How does a protein grip a surface that is greasy in the middle and polar around the edges? This site, on a bacterial tRNA-specific adenosine deaminase, offered a helix rich in small alanines, flanked by a proline-rich loop and an acidic one. A binder had to cover nonpolar surface while accommodating the charges and exposed backbone nearby.

The target sequence: MTRDPLRYPTPALDEAYVRAALAAADAADPRDVPVGAVVFDAEGRELARAANAREATGDPTAHAEILALRRAAQVAGDGWRLTDATLAVTLEPCTMCAGALVLARVRRLVFGAWEPKTGAVGSLWDVVRDRRLNHRPEVRGGVLESECAARLDAFFRTQRP

The starting binder, a nanobody: QVQLQESGGGLVQAGGSLRLSCAASGSISSSRIVTWYRQAPGKQREWVATMINGGTLLYASSVEGRFTLSRDNAKNTVYLQMNSLKPEDTAVYYCNLSRGGLEYWGQGTQVTVSS

Predicted starting complex, target first:
Amino acid sequence: MTRDPLRYPTPALDEAYVRAALAAADAADPRDVPVGAVVFDAEGRELARAANAREATGDPTAHAEILALRRAAQVAGDGWRLTDATLAVTLEPCTMCAGALVLARVRRLVFGAWEPKTGAVGSLWDVVRDRRLNHRPEVRGGVLESECAARLDAFFRTQRP
Amino acid sequence: QVQLQESGGGLVQAGGSLRLSCAASGSISSSRIVTWYRQAPGKQREWVATMINGGTLLYASSVEGRFTLSRDNAKNTVYLQMNSLKPEDTAVYYCNLSRGGLEYWGQGTQVTVSS
């Protein structure tokens, strides 16, 4: 049985997924850093999307990844598991979100811009690929990095004196 | 060997419409991602629109609201309906199909929008 369209990812697939995450970021409140996340199943169906909503909700855990993972689990129909799902994010997940996607059993993580200060998928440290973990996603970073970084830079430009 | 054939390009006045087609020859019955790009003379290739096999449709901001993707599964063809065309849309339009770890490109179709 041919098992897995994700067995053969291409640059075009990864780019499409991150572009969907960029589109999701547009739903962020103007006060929030515009990070977007989308969860796709093994056939490329979108299970959920979200934008960062920490400022909008007053919830310190309301990152795009957390909201997207929660919403995707509600519709995936496999309890809490997101087996064979891809999480696409415009910015390297922080420690909280990196841990969450591991616990959700996400198969593949694709992200845009690297985050040197807080990124937990190789920048600050790596909490998703330690071989002592009982689940480790496949990871592709830097996808559409310039576009993802520019979106964030545009937001932070409005914050400078 | 898989070949892609774009069609539907041509000369049209500003405000007009064209429908581009992207059809695969050979045994490809479906593709995971279909992406349209365009390239004007002297410029870098620009992303236009993407159809992900699960139904997600994505558009560049410069064309959103004017261009629409659709597909005909029986013909293994993806369409790009281009409405309200502007001179800035003048370019060679390419489709790209991604499946099984490989990408396939067509040779392109010229779209020229006169003012």

Every structure and binding effect described here was computed, and none was measured. Numbering runs sequentially along each chain and follows no antibody scheme.

In the starting model, the binder's CDR1 and CDR2 loops lay against the target's helix, framework residue Trp47 rested on target Arg19, and CDR3 reached the proline-rich loop. A script chose the substitutions, applying each set to the template, meaning the best design so far.

## Trial 1: Position 33

As a result of p.Ile33Ala, predicted affinity toward the target rose, and the variant became the template. In CDR1, Ile33 had rested against target Leu13 and Ala16, whereas alanine only grazed Leu13. Meanwhile, binder Asn53 gained a hydrogen bond to the backbone of target Glu43. A smaller side chain may have let the neighbouring loops settle differently.

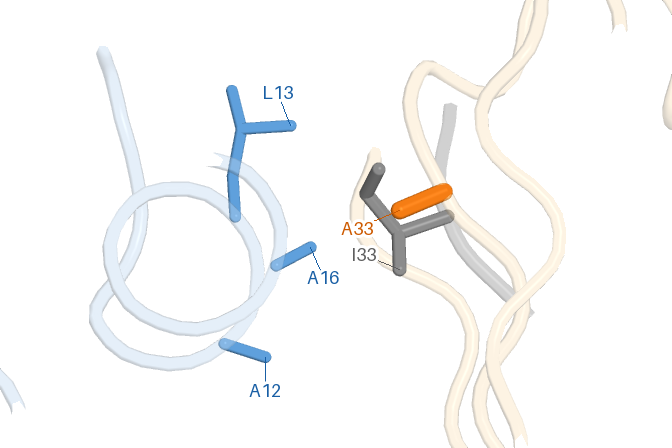
The p.Ile33Ala site, with the old side chain in gray, the new one in orange, and target Ala12, Leu13 and Ala16 in blue. In every panel, a dashed line is a polar contact in that particular model; the text goes by what most predictions agree on, which may be fewer bonds.

## Trial 2: Positions 58 and 96

The pair p.Leu58Ile + p.Asn96Gly was predicted to render the binder less potent than the template. Leu58, in CDR2, had spanned target Ala16, Arg19 and Ala20. Isoleucine, which branches closer to the backbone, missed Ala16. In CDR3, glycine gave up Asn96's faint contact with target Ala12. Either change could have been responsible.

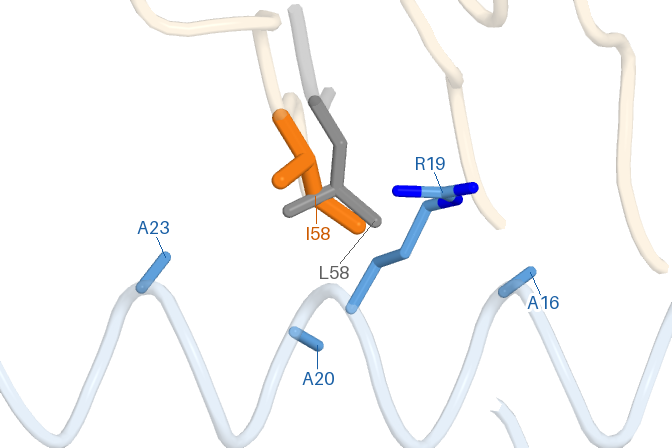
The p.Leu58Ile substitution beside target Ala16, Arg19, Ala20 and Ala23.

## Trial 3: Position 58

For binding to the target, p.Leu58Phe was predicted to be very harmful. The ring met target Arg19 and Ala20 but not Ala16. Binder Arg32 gained contact with target Gly44, while Ile52 lost it and Thr56 lost its hydrogen bond to target Glu46. The rigid ring probably fitted the helix poorly enough to disturb the rest of CDR2.

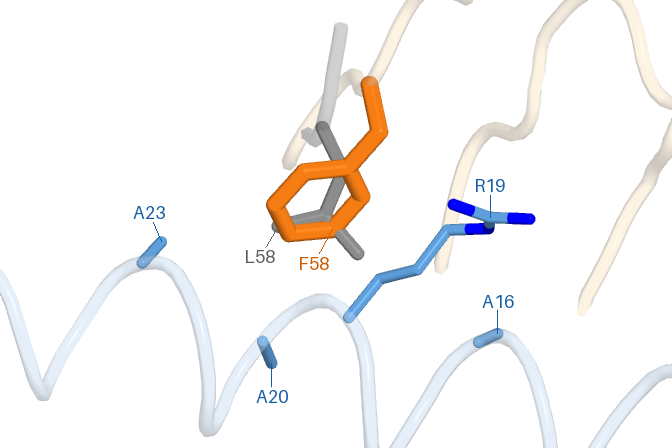
The p.Leu58Phe substitution beside target Ala16, Arg19, Ala20 and Ala23.

## Trial 4: Positions 52 and 58

With p.Ile52Pro + p.Leu58Gly, modelled affinity fell sharply, and the binder could not be placed reliably. Ile52 had filled a patch formed by target Ala16, Tyr17, Phe40 and Gly44. Proline constrains the backbone and glycine has no side chain, so the pair plausibly dismantled much of CDR2's nonpolar face.

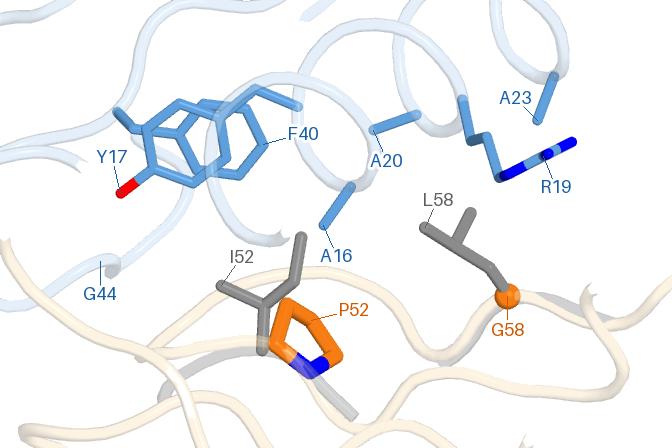
The p.Ile52Pro + p.Leu58Gly variant laid onto the earlier design's pose, near target Ala16, Tyr17, Arg19, Ala20 and Phe40.

## Trial 5: Positions 98 and 103

Introducing p.Ser98Trp + p.Glu103Val left the binder far less potent in the prediction, with no dependable binding orientation. In CDR3, Ser98 had hydrogen-bonded to target Thr10, and Glu103 to the backbone of target Ala12. Valine's side chain cannot hydrogen-bond and tryptophan needs much more room, so both were plausible culprits.

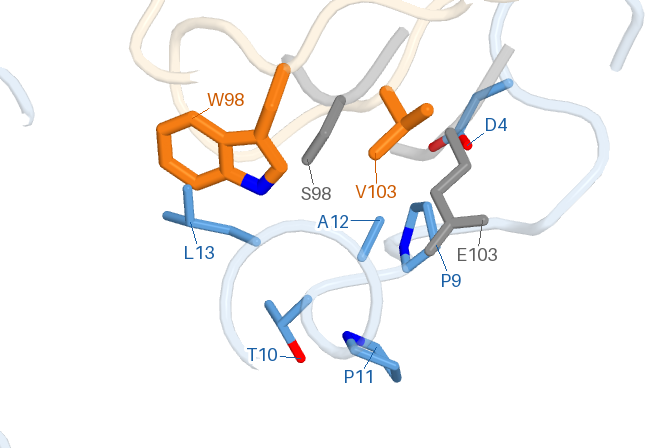
The p.Ser98Trp + p.Glu103Val substitutions near target Pro9, Thr10, Pro11, Ala12 and Leu13.

## Trial 6: Positions 50 and 58

For target binding, p.Thr50Arg + p.Leu58Arg was computed to be severely damaging, and the model offered no trustworthy complex. Thr50, in CDR2, had only brushed target Ala16, and Leu58 had lain along the helix. Long, positive side chains probably suited neither the alanine surface nor the like charge of target Arg19.

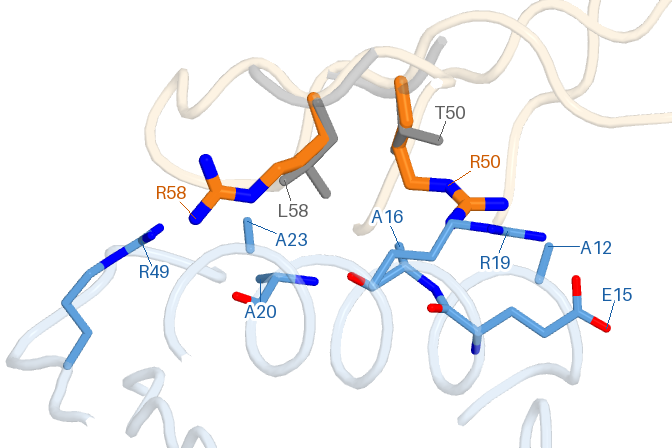
The p.Thr50Arg + p.Leu58Arg variant laid onto the earlier design's pose, near target Glu15, Ala16, Arg19 and Ala20.

## Trial 7: Position 52

As a result of p.Ile52Val, the binder lost predicted affinity. One carbon shorter, valine kept target Gly44 but no longer reached Ala16, Tyr17 or Phe40, and binder Thr56 lost its bond to target Glu46. New contacts from binder Thr50 to target Ala16 and from Glu103 to Pro11 did not compensate. The patch seemed to need a side chain with more reach.

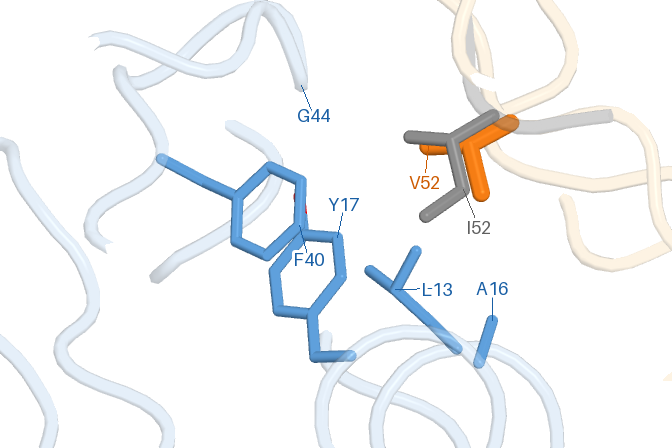
The p.Ile52Val substitution among target Leu13, Ala16, Tyr17, Phe40 and Gly44.

## Trial 8: Position 96

The substitution p.Asn96His was expected to leave the binder about as potent as the template, which stayed unchanged. Histidine, like asparagine, only skimmed target Ala12. This position apparently contributed little directly and had room for a modest ring.

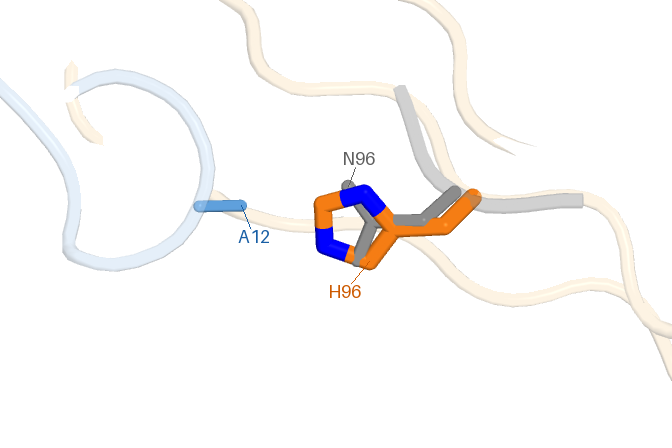
The p.Asn96His substitution beside target Ala12.

## Trial 9: Position 32

For binding to the target, p.Arg32Asp was predicted to be beneficial, and it was carried forward. In CDR1, Arg32 had leaned on target Leu6 and Leu13, while aspartate kept only Leu13. The charge was reversed without any new salt bridge appearing, so the contacts did not explain the gain.

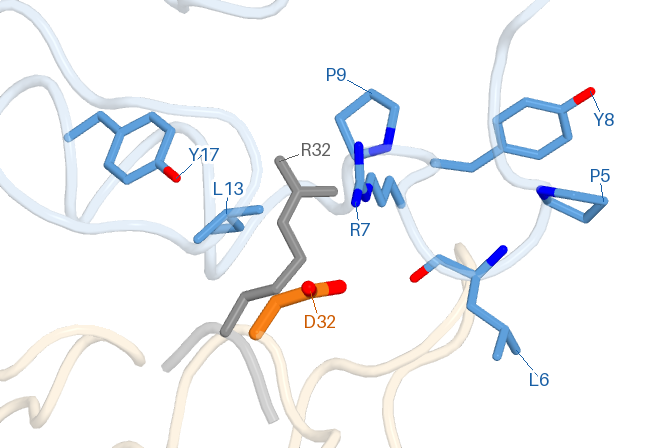
The p.Arg32Asp substitution near target Leu6, Arg7, Tyr8, Leu13 and Tyr17.

## Trial 10: Positions 96, 100 and 101

Following p.Asn96Gln + p.Gly100Lys + p.Gly101Asn, computed affinity declined. Gln96 stayed marginal at target Ala12, and Lys100 traded glycine's light touch on Tyr8 for equally light ones on Pro11 and Leu13. Asn101 met target Pro11 but lost Gly101's backbone hydrogen bond to Tyr8.

The binder moved, gaining contacts from Ser30 and Ser31 to target Glu43 and from Ser98 to Ala12. It also lost those from Asp32 to Leu13, Asn53 to Glu43 and Leu58 to Ala16. The glycines may have allowed a CDR3 shape that other residues adopt less easily.

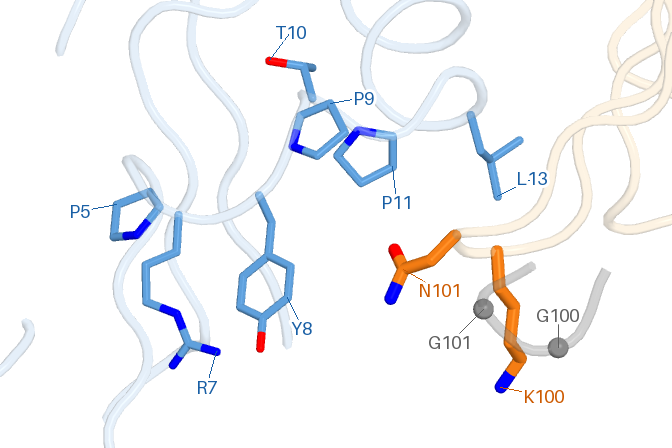
The p.Gly100Lys + p.Gly101Asn substitutions near target Tyr8, Pro9, Thr10, Pro11 and Leu13.

## Trial 11: Positions 53 and 96

The combination p.Asn53His + p.Asn96Tyr was predicted to make the binder much less potent, and its placement became uncertain. Histidine may have been unable to reproduce Asn53's hydrogen bond to the backbone of target Glu43. Alternatively, tyrosine may have been too large near target Ala12, even though histidine had been tolerated at 96.

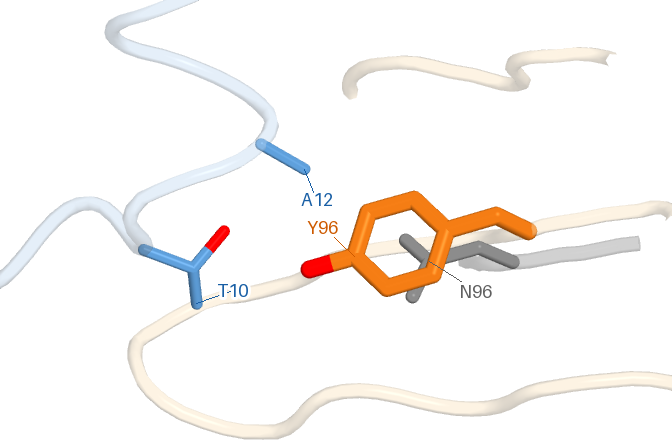
The p.Asn96Tyr substitution near target Thr10 and Ala12.

## Trial 12: Positions 32, 33 and 52

For target binding, p.Asp32Arg + p.Ala33Val + p.Ile52Phe was favorable in the model, and all three entered the template. Phe52 kept target Ala16, Tyr17 and Phe40, and exchanged Gly44 for Ala20. Val33 sat more firmly on target Leu13 than alanine had, while the restored Arg32 left Leu13 and just reached Glu43.

As the binder repositioned, its Ser31 hydrogen-bonded to target Glu43 and its Tyr37 met Ala12. Leu58 left target Ala16, and the bonds from Ser98 to Thr10 and Gly101 to Tyr8 disappeared. Fuller nonpolar packing was a plausible reason for the gain, though no single substitution could be credited.

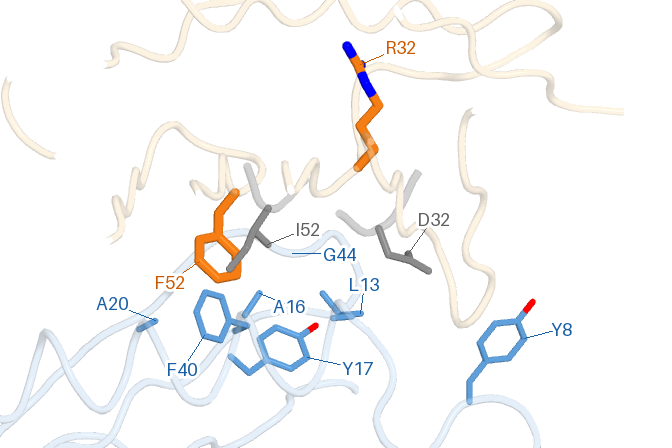
The p.Asp32Arg + p.Ile52Phe substitutions near target Leu13, Ala16, Tyr17, Ala20 and Phe40.

## Trial 13: Position 56

As a result of p.Thr56Asn, predicted affinity dropped steeply. Yet asparagine hydrogen-bonded to target Glu46, just as threonine had. The binder shifted, bringing Asn53 against target Glu43 and breaking Ser31's bond to that residue. These modest changes did not account for so large a loss, although threonine's branched shape may have helped organize CDR2.

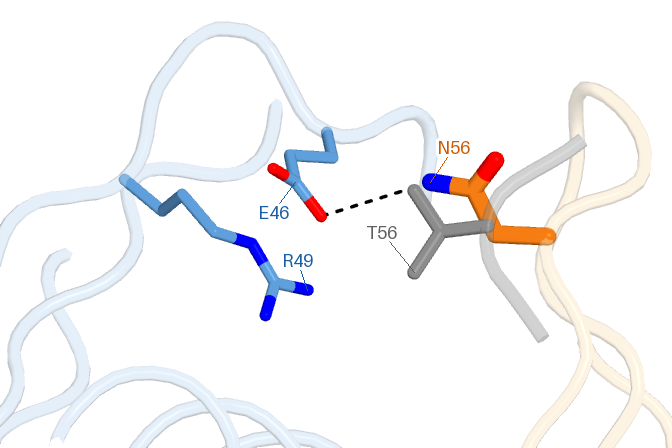
The p.Thr56Asn substitution beside target Glu46 and Arg49.

## Trial 14: Position 103

By prediction, p.Glu103Leu rendered the binder far less potent than the template. Leucine lay against target Thr10 but could not replace glutamate's hydrogen bond to the Ala12 backbone. In the altered pose, binder Ser31 lost target Glu43 and Tyr37 lost Ala12. Ala12 sits near the start of the helix, where backbone NH groups lack partners, and a carboxylate probably suited that spot especially well.

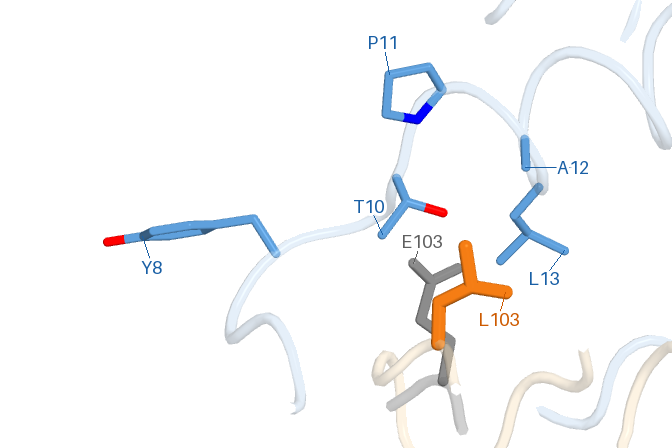
The p.Glu103Leu substitution near target Tyr8, Thr10, Pro11, Ala12 and Leu13.

## Trial 15: Position 31

For binding to the target, p.Ser31Leu was computed to be roughly inconsequential, and the template kept serine. Leucine, in CDR1, gave up serine's hydrogen bond to target Glu43 and found no lasting partner. The binder adjusted, with Arg32 forming a salt bridge to Glu43 and Glu103 settling against target Ala12. The serine bond therefore looked replaceable.

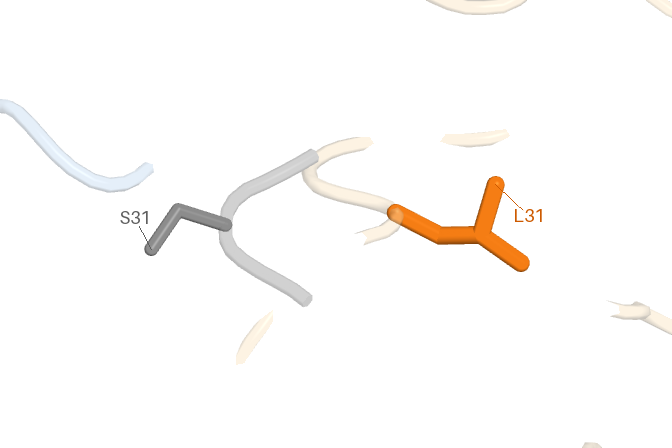
The p.Ser31Leu site, with the old binder laid onto the new pose and no target residue close enough to be drawn.

## Trial 16: Positions 56, 58 and 98

With p.Thr56Arg + p.Leu58Asp + p.Ser98Val, much of the predicted affinity was lost, and no credible docked arrangement emerged. On paper, Arg56 could have paired with target Glu46, and Asp58 with Arg19. But they replaced an existing hydrogen bond and a nonpolar contact, and charges are costly to bury. Valine also replaced a serine lying against target Leu13, so the cause remained unresolved.

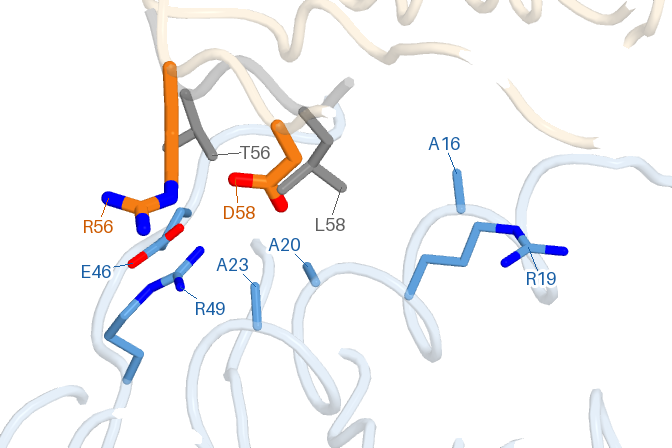
The p.Thr56Arg + p.Leu58Asp substitutions near target Ala16, Arg19, Ala20, Glu46 and Arg49.

## Trial 17: Positions 35 and 98

The pair p.Thr35Ile + p.Ser98Glu was predicted to render the binder more potent, and the variant became the template. In CDR1, Thr35 had hardly reached target Ala16, whereas isoleucine nestled against Ala12. Glu98 left serine's place on target Leu13 and only brushed Pro5 and Thr10.

The binder resettled, with Arg32 lying against target Leu13, Glu43 and Gly44, while Ser31 lost Glu43 and Tyr37 lost Ala12. Both the added nonpolar contact and Arg32's new seat may have helped, but neither substitution was tested alone.

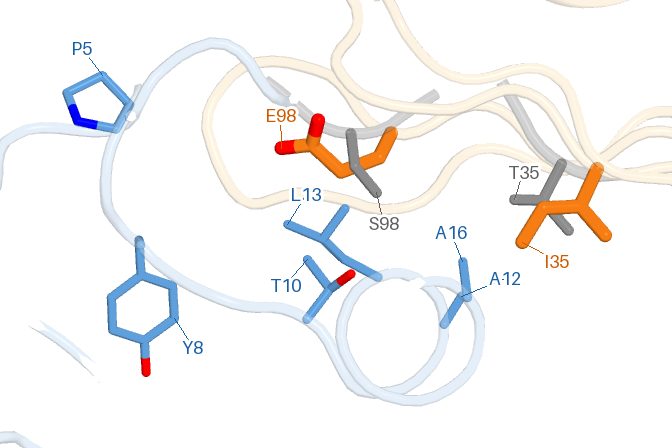
The p.Thr35Ile + p.Ser98Glu substitutions near target Pro5, Thr10, Ala12, Leu13 and Ala16.

## Trial 18: Positions 32, 98 and 103

For binding to the target, p.Arg32Trp + p.Glu98Val + p.Glu103Leu was predicted to be harmful. Arg32 had hydrogen-bonded to the backbone of target Leu6 and Tyr8, whereas tryptophan held no stable contact. Val98 reached target Leu13, but Leu103 merely grazed Leu6, giving up glutamate's bonds to Thr10 and the Ala12 backbone. Losing these polar links probably outweighed the new contact, consistent with trial 14.

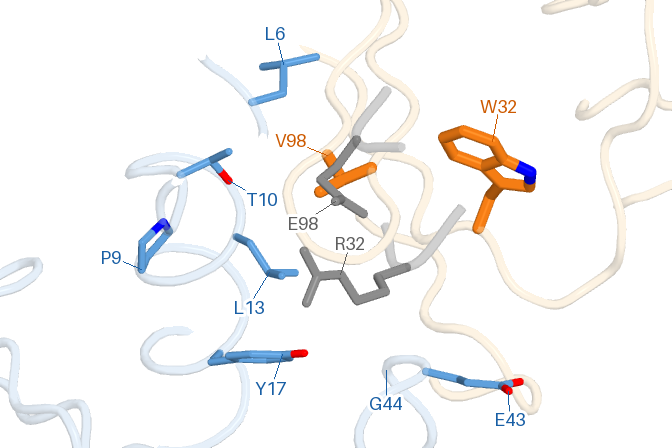
The p.Arg32Trp + p.Glu98Val substitutions near target Leu6, Thr10, Leu13, Glu43 and Gly44.

## What this target wants

The best design came from trial 17 and differed from the start by p.Ile33Val + p.Thr35Ile + p.Ile52Phe + p.Ser98Glu. Its predicted binding was far better than the starting nanobody's, and its interface was modelled with confidence.

Its sequence: QVQLQESGGGLVQAGGSLRLSCAASGSISSSRVVIWYRQAPGKQREWVATMFNGGTLLYASSVEGRFTLSRDNAKNTVYLQMNSLKPEDTAVYYCNLERGGLEYWGQGTQVTVSS

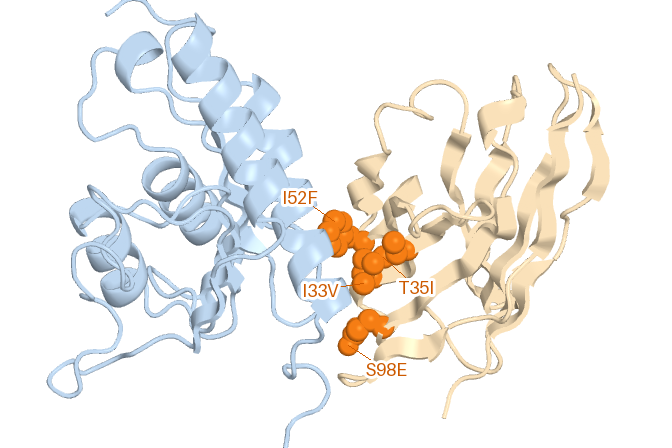
The final complex, with the target in pale blue, the binder in pale orange, and side chains that differ from the start as orange spheres.

The predictions favored a closely fitted nonpolar centre. Binder position 52 needed a hydrophobic side chain large enough to reach target Ala16, Tyr17 and Phe40, as isoleucine and phenylalanine did. Position 58 favored leucine against target Arg19 and Ala20, and every design that replaced it fared worse. Val33 on target Leu13 and Ile35 on Ala12 extended this surface, though each arrived with other substitutions. Binder Trp47, against target Arg19, was never varied.

Around that centre, the predictions favored specific polar partners: binder Glu103 at target Thr10 and the Ala12 backbone, and Thr56 at Glu46. Asn53 and Gly101 bonded to the target's backbone, with less direct evidence of their importance. Arg32 was well connected in the best design, although aspartate had been preferred in an earlier template. Positions 31 and 96 each tolerated a change.

The clearest things to avoid, by these predictions, were shortening position 52, putting an aromatic ring at 58, swapping Thr56 for asparagine, and replacing the carboxylate at 103 with a hydrophobic group. Designs that brought charges into CDR2 also fared badly, even when an opposite charge lay nearby on the target.